A small alanine, exposed on a helix of a globin domain-containing protein from Phenylobacterium, lay at the centre of this binding site. An 85-residue minibinder laid a β-sheet across that helix and reached over to a second helix at the end of the target chain. Every structure and outcome described here was computed, and none rests on a binding experiment.

Target sequence: MADRGLVVWSLERVGELHGDPTPQVYARLFAASPELEGMFLLDRQGAARGAMLGHVIDTLIDLAGPKAYGANMIYAEMTNHQGLGVPPAQFVTFFDVVRSVFRELLGAEWTAEVDEAWDDTLRDVKSIVAKVEAAQAAA

Starting binder sequence: GFDPKLAEAVLAGEIPLNVPVSFVVYLDEKYFIQFFVYRHSDGRFTVPLFVFERKGDEEDLKAAYNLQFDKDELREFLKIMEKLS

Backbone model:
């Protein structure tokens, strides 16, 4: 079993070394998915970008620990984003982008154990998204 | 649960934009609804709604809806949910 505490550690460690990674996350997201940049044209101060990344981080912390509310955050956030034109696959991609940025920022500190912890945690994200999609189809 | 004061605050625009608030409505011993309300800058609302089946201490997601409302529609929806709660 992967040690999901290493996800929380990596989030804290990036903050210690690099501060707020929001600019790096969105630069990577828009490079991978340029069509999403238009959704943030009115976000000139970056508040919406910061809040969305904060929700993702809170979700990851919960899924790596108590599992008290992270699924509910995914339920709500995925559905809200669908209404804005972001399909579930792109919603999942945001989590992969955050992982990719953190891996790059931590460099040698991104060990195999950290990598496995993120893999394990993100499998839960993907499983939860699949459950929401199935529940939407059954409705 | 369903907090009527929170529902009034939502309708009065007293919640932050794009930060959801949550409501839970127990339908019976087997089923409950959880829904969230996002308030958007254009005066519309997104309401993700989820139907769960209770299985002891576990909860099974049975249905999910993406509801979109103007303010008047949300008011009627919240009245219905309060009545069910």
């Amino acid at each position: 079993m992967a040690d999901r505490g290493l996800v929380v550690w990596s989030l804290e460690r990036v903050g210690e070394l690099h501060g707020d990674p929001t600019p790096q996350v969105y630069a990577r997201l828009f490079a991978a998915s340029p069509e999403l940049e238009g959704m943030f044209l009115l976000d000139r101060q970056g508040a919406a970008r910061g809040a969305m990344l904060g929700h993702v981080i809170d979700t990851l912390i919960d899924l790596a620990g108590p599992k008290a509310y992270g699924a509910n955050m995914i339920y709500a956030e995925m559905t809200n984003h669908q209404g804005l034109g972001v399909p579930p696959a792109q919603f999942v991609t945001f989590f992969d982008v955050v992982r990719s940025v953190f891996r790059e920022l931590l460099g040698a500190e991104w060990t195999a154990e950290v990598d496995e912890a993120w893999d394990d945690t993100l499998r839960d994200v993907k499983s939860i998204v699949a459950k929401v999609e199935a529940a939407q189809a059954a409705a | 649960g369903f907090d009527p004061k929170l529902a009034e605050a939502v309708l009065a625009g007293e919640i932050p934009l794009n930060v959801p608030v949550s409501f839970v409505v127990y339908l019976d011993e087997k089923y409950f609804i959880q829904f969230f309300v996002y308030r958007h800058s254009d005066g519309r609302f997104t309401v993700p709604l989820f139907v769960f089946e209770r299985k002891g201490d576990e909860e099974d997601l049975k249905a999910a809806y993406n509801l979109q409302f103007d303010k008047d529609e949300l008011r009627e929806f919240l009245k219905i949910m309060e009545k069910l709660s």

That alanine was the target's A76, covered by the binder's second and third strands. Each mutant was compared with the template, meaning the best design up to that point.

The first mutant combined A63→R and A64→E on the binder's fourth strand. A63 had touched target A139, while A64 had rested against A135 and Q136, with a backbone-to-backbone hydrogen bond to A135. Predicted affinity fell sharply, and no reliable complex emerged. Long, charged side chains may not fit where the chains approach so closely, though neither mutation could be blamed individually.

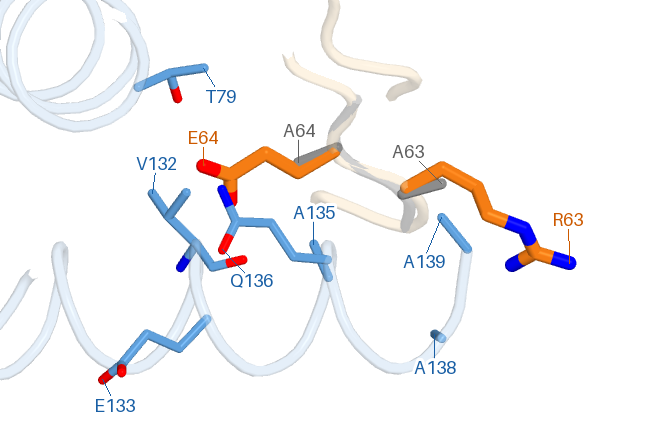
A63→R and A64→E overlaid on the template's pose near target A135, Q136 and A139, with old side chains gray, new ones orange and target residues blue. Only one of the repeated predictions is pictured each time, with dashes for its possible hydrogen bonds; a bond that most other predictions lack is treated as absent in the text.

N66→R replaced a binder asparagine that touched target T79 and hydrogen-bonded to its backbone. Predicted binding was stronger, and this mutant became the template. The arginine gave up the hydrogen bond but lay against both T79 and G83, while binder Q34 gained a hydrogen bond to target N72. The longer side chain probably helped by covering more of the helix.

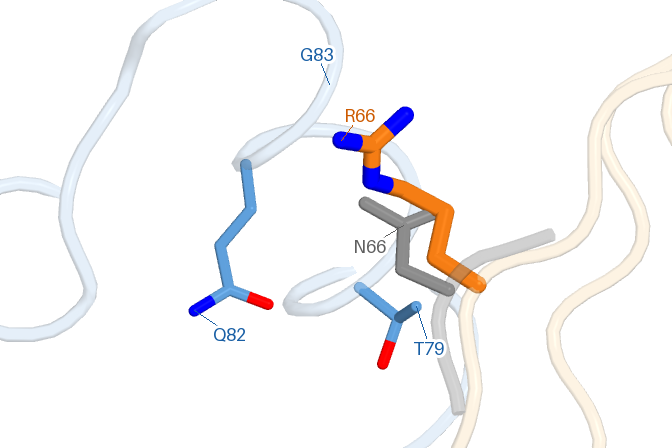
N66→R beside target T79, Q82 and G83.

Y38→H and P48→T came together. Binder Y38 had lain across target A76, E77 and N80, hydrogen-bonding to E77, and P48 had sat against A76 and T79. The pair was expected to reduce affinity greatly. The binder had no dependable placement, perhaps because two central contacts were disturbed at once.

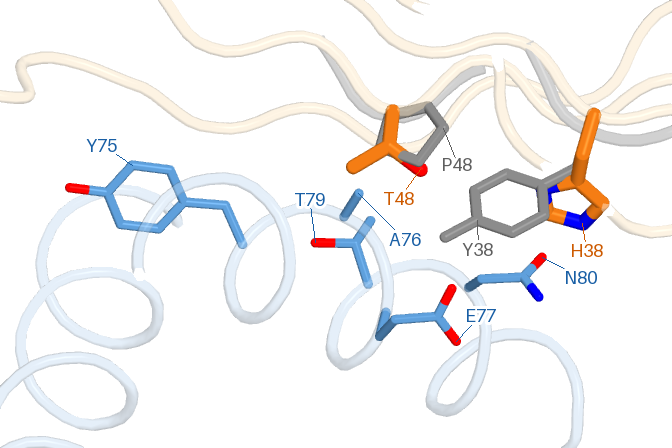
Y38→H and P48→T superimposed on the template's pose, with target A76, E77, T79 and N80.

F50→L exchanged a third-strand ring that rested on target Y75 and A76. The mutant was expected to be a much weaker binder, and its position on the target was uncertain. Leucine is also hydrophobic, so the loss suggested that the size and flat face of phenylalanine mattered.

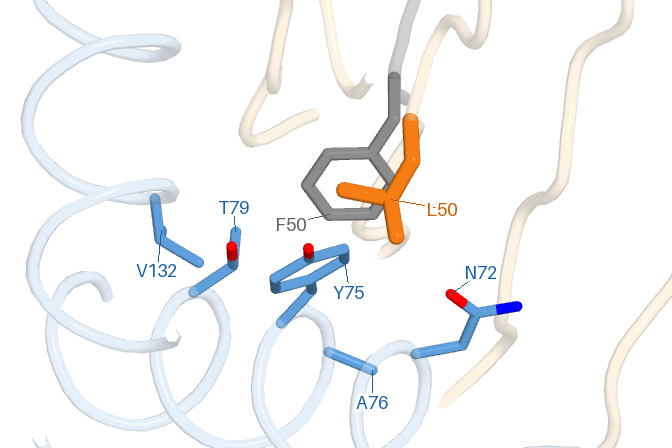
F50→L near target N72, Y75, A76 and T79.

Y38→H was then tested alone, changing the tyrosine that spanned target A76, E77 and N80. Predicted affinity again fell steeply, with no trustworthy pose, so this mutation could account for the earlier pair's result by itself. Histidine's smaller ring probably could not both cover the helix and reach E77.

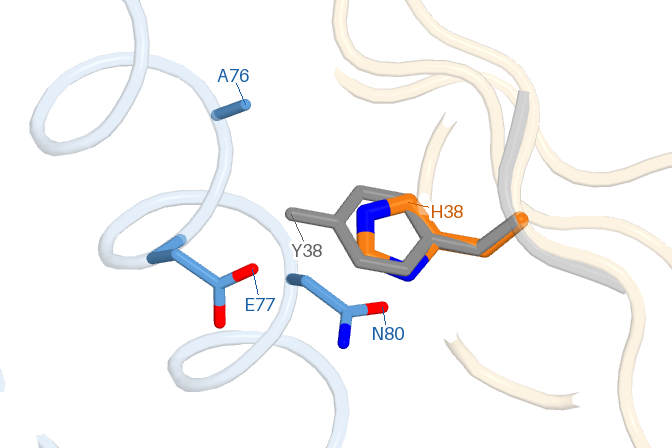
Y38→H placed in the template's pose beside target A76, E77 and N80.

On the second strand, F36→M altered a residue that contacted target N72 and A76. Predicted binding was far weaker, and the complex could not be modelled convincingly. A flexible methionine may be a poor substitute for a rigid ring over this patch.

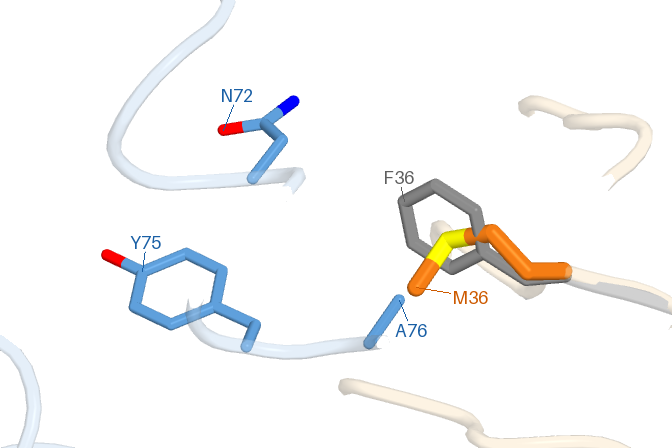
F36→M overlaid on the template's pose near target N72, Y75 and A76.

The next mutant paired F52→K with K62→I. Binder F52 had leaned on target Y75, whereas K62 only grazed A135 and A138. Predicted affinity rose, and both mutations entered the template. K52 kept the Y75 contact and added a hydrogen bond to N72, while I62 remained peripheral. Lysine's hydrocarbon stem and polar tip offered a plausible explanation, but the two mutations were never separated.

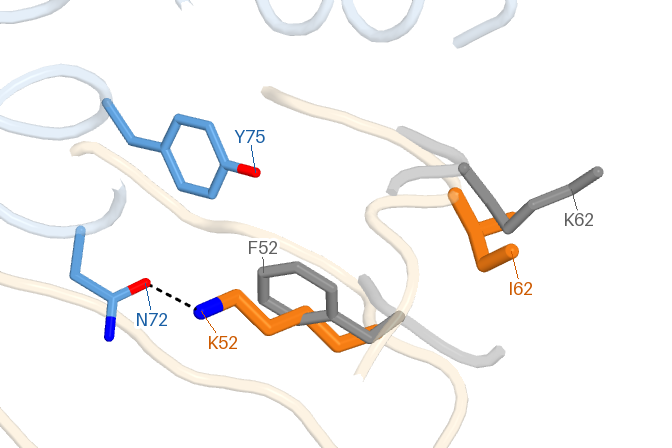
The F52→K and K62→I mutant, with target N72 and Y75.

F36→Y and K52→W changed the phenylalanine on target N72 and A76, and the lysine that touched Y75 and bonded to N72. This combination was expected to reduce affinity substantially. Y36 still met A76 and W52 met Y75, but both lost N72. Binder F50 also left A76, and L61 lost Y75 while picking up K131. The added bulk may have shifted the sheet, though each mutation's share was unclear.

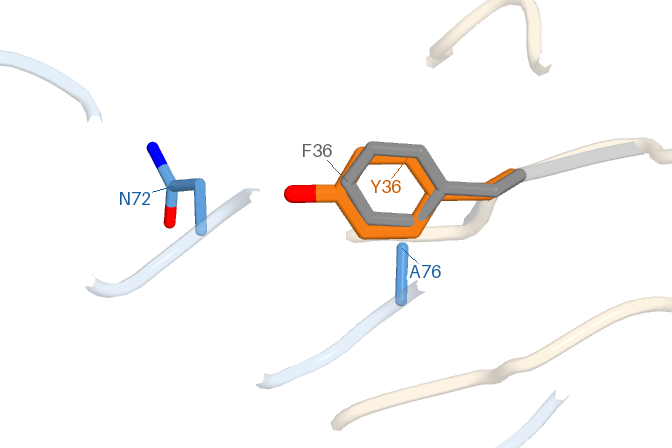
F36→Y beside target N72 and A76.

A64→W put tryptophan where the binder's alanine met target A135 and Q136 and bonded to the A135 backbone. Predicted binding weakened greatly, leaving no credible pose. As with the earlier mutant carrying glutamate here, a larger side chain probably obstructed the close approach that a backbone hydrogen bond requires.

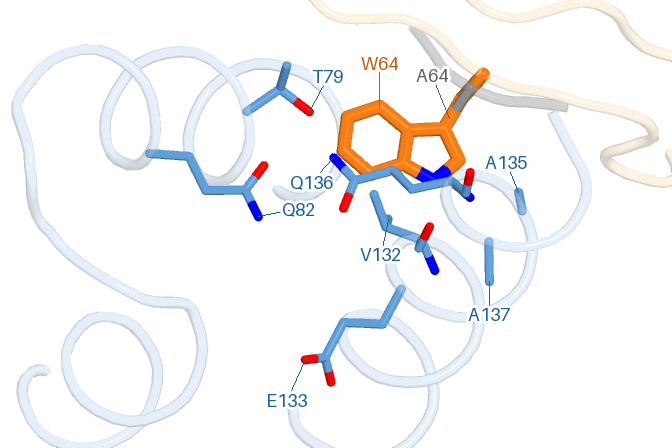
A64→W superimposed on the template's pose near target V132, A135 and Q136.

Y38→A removed the ring covering target A76, E77 and N80, along with the group that hydrogen-bonded to E77's side chain and, in this template, its backbone. A large drop in predicted affinity followed, and the binder's placement became uncertain. A methyl group presumably left that surface uncovered.

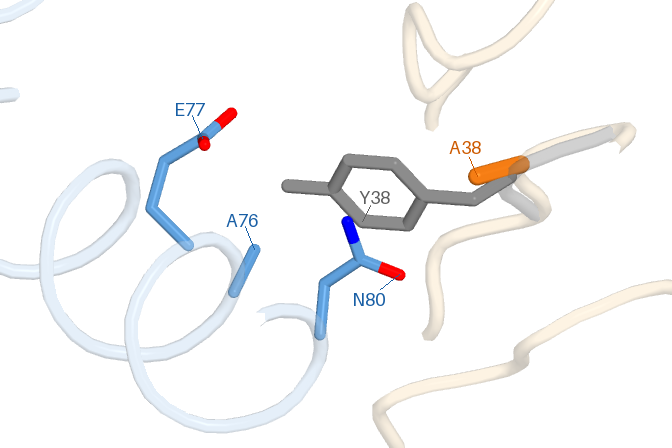
Y38→A set into the template's pose, facing target A76, E77 and N80.

Y38→R offered a positive charge in place of the same tyrosine, next to the target's acidic E77. The result was expected to be a far weaker binder, with no well-defined complex. Any possible salt bridge apparently could not replace the ring's fit.

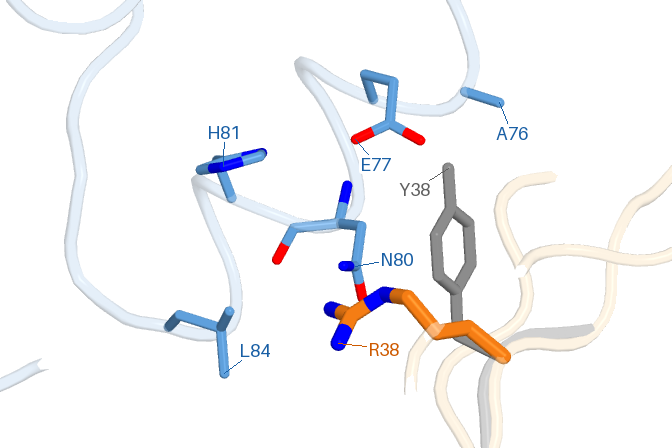
Y38→R overlaid on the template's pose among target A76, E77, N80 and L84.

Y38→Q was combined with R66→T, replacing both that tyrosine and an arginine that now touched target T79, Q82 and G83. Predicted affinity fell heavily, and no reliable pose was found. Glutamine can hydrogen-bond but has no ring. Since losing Y38 had been costly on its own, this mutant revealed little about threonine at position 66.

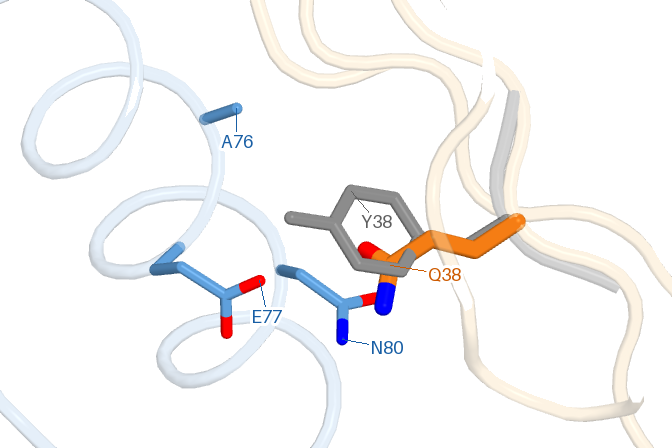
Y38→Q placed in the template's pose near target A76, E77 and N80.

Y38→L put a purely hydrophobic side chain where tyrosine covered target A76, E77 and N80. Predicted binding was much weaker, again without a settled complex. Taken together, the substitutions suggested that this position needed both a broad ring and a hydroxyl placed to reach E77.

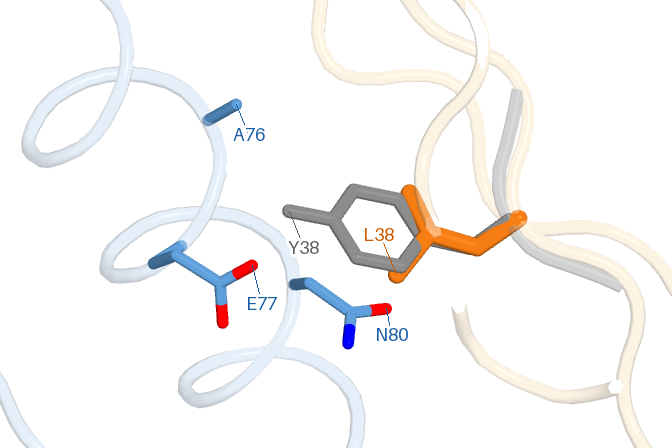
Y38→L superimposed on the template's pose beside target A76, E77 and N80.

T46→L changed a third-strand threonine that only brushed target N80 in the template. The mutation was expected to enhance affinity and was carried forward. Leucine nestled against T79, N80 and G83, although binder R66 no longer touched G83. Binder N18 and H40 gained hydrogen bonds to N80, and H40 also met L84. Leucine probably filled space left open by the tiny glycine, helping its neighbours settle.

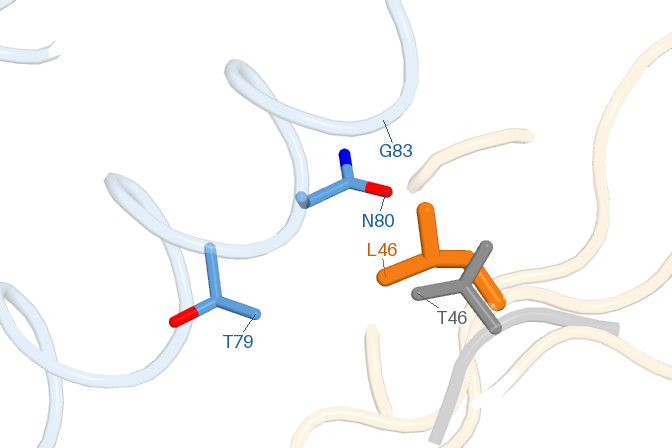
T46→L with target T79, N80 and G83.

P48→M lengthened the binder residue seated against target A76 and T79. Predicted affinity dropped markedly, and the pose became unreliable. Proline's compact ring may have suited a tight space, or its restraint on the backbone may have shaped the strand.

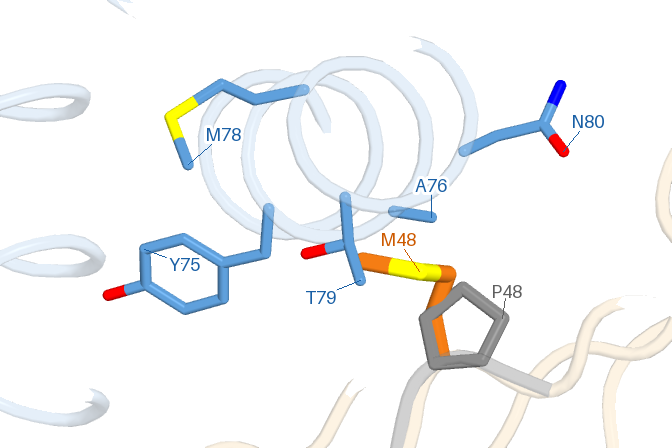
P48→M overlaid on the template's pose near target Y75, A76, T79 and N80.

F50→W and E59→V replaced the binder's ring on target Y75 and A76 and a glutamate that scarcely reached N72. The mutant was expected to be a much weaker binder and had no convincing placement. Together with the leucine result, this hinted that phenylalanine was the size that fitted, although E59→V could have contributed.

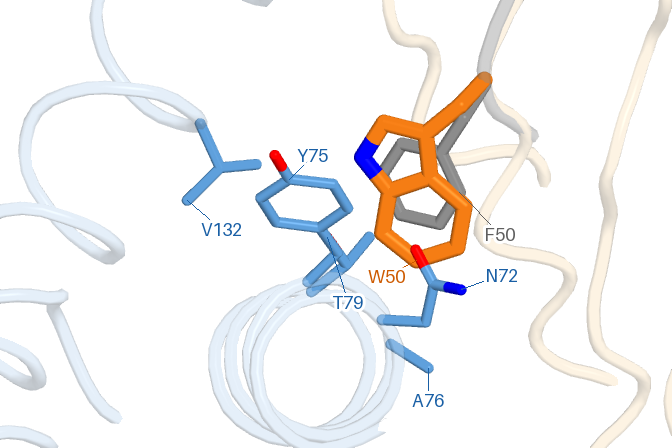
F50→W set into the template's pose near target Y75, A76 and T79.

P48→K introduced a long, charged side chain at the proline touching target A76 and T79. Predicted binding was far weaker, with no dependable complex. Because neutral methionine had fared similarly, crowding or the loss of proline's rigidity seemed a likelier cause than charge alone.

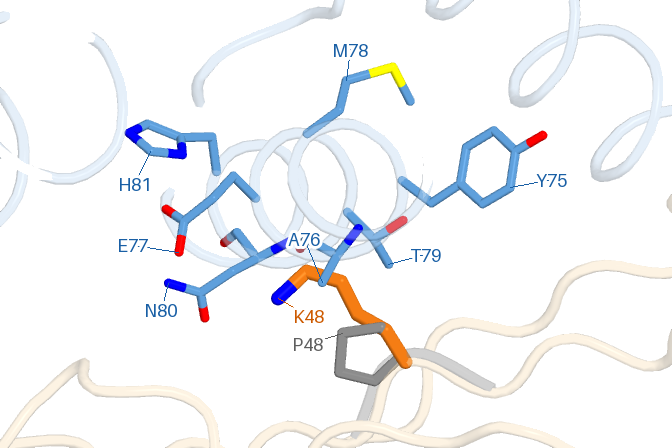
P48→K superimposed on the template's pose among target A76, E77, T79 and N80.

The best design overall carried T46→L, F52→K, K62→I and N66→R. Its predicted binding was much stronger than that of the starting design, and its interface was modelled with confidence.

Final binder sequence: GFDPKLAEAVLAGEIPLNVPVSFVVYLDEKYFIQFFVYRHSDGRFLVPLFVKERKGDEEDLIAAYRLQFDKDELREFLKIMEKLS

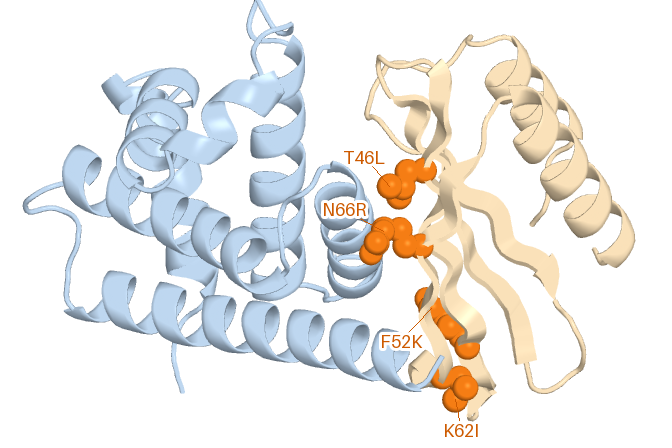
The final complex, with the target pale blue, the binder pale orange and the side chains that differ from the start as orange spheres.

The predictions favored a closely fitted core over the target's Y75, A76 and E77: phenylalanines at binder positions 36 and 50, a compact proline at 48, and a tyrosine at 38 that hydrogen-bonded to E77. Every mutant that altered one of these lost much predicted affinity, even with similar chemistry. They also favored a small residue at binder position 64, where the backbone bonded to target A135, so bulk there was best avoided.

The predicted gains came around the rim. Leucine at binder position 46 covered target T79, N80 and G83, with N18 and H40 supplying polar partners for N80, and a long arginine at 66 lay along T79 and Q82. Lysine at 52, introduced together with I62, touched Y75 while bonding to N72. The models thus favored leaving the aromatic core intact and fitting the edges with side chains that reach uncovered helix surface or nearby polar groups.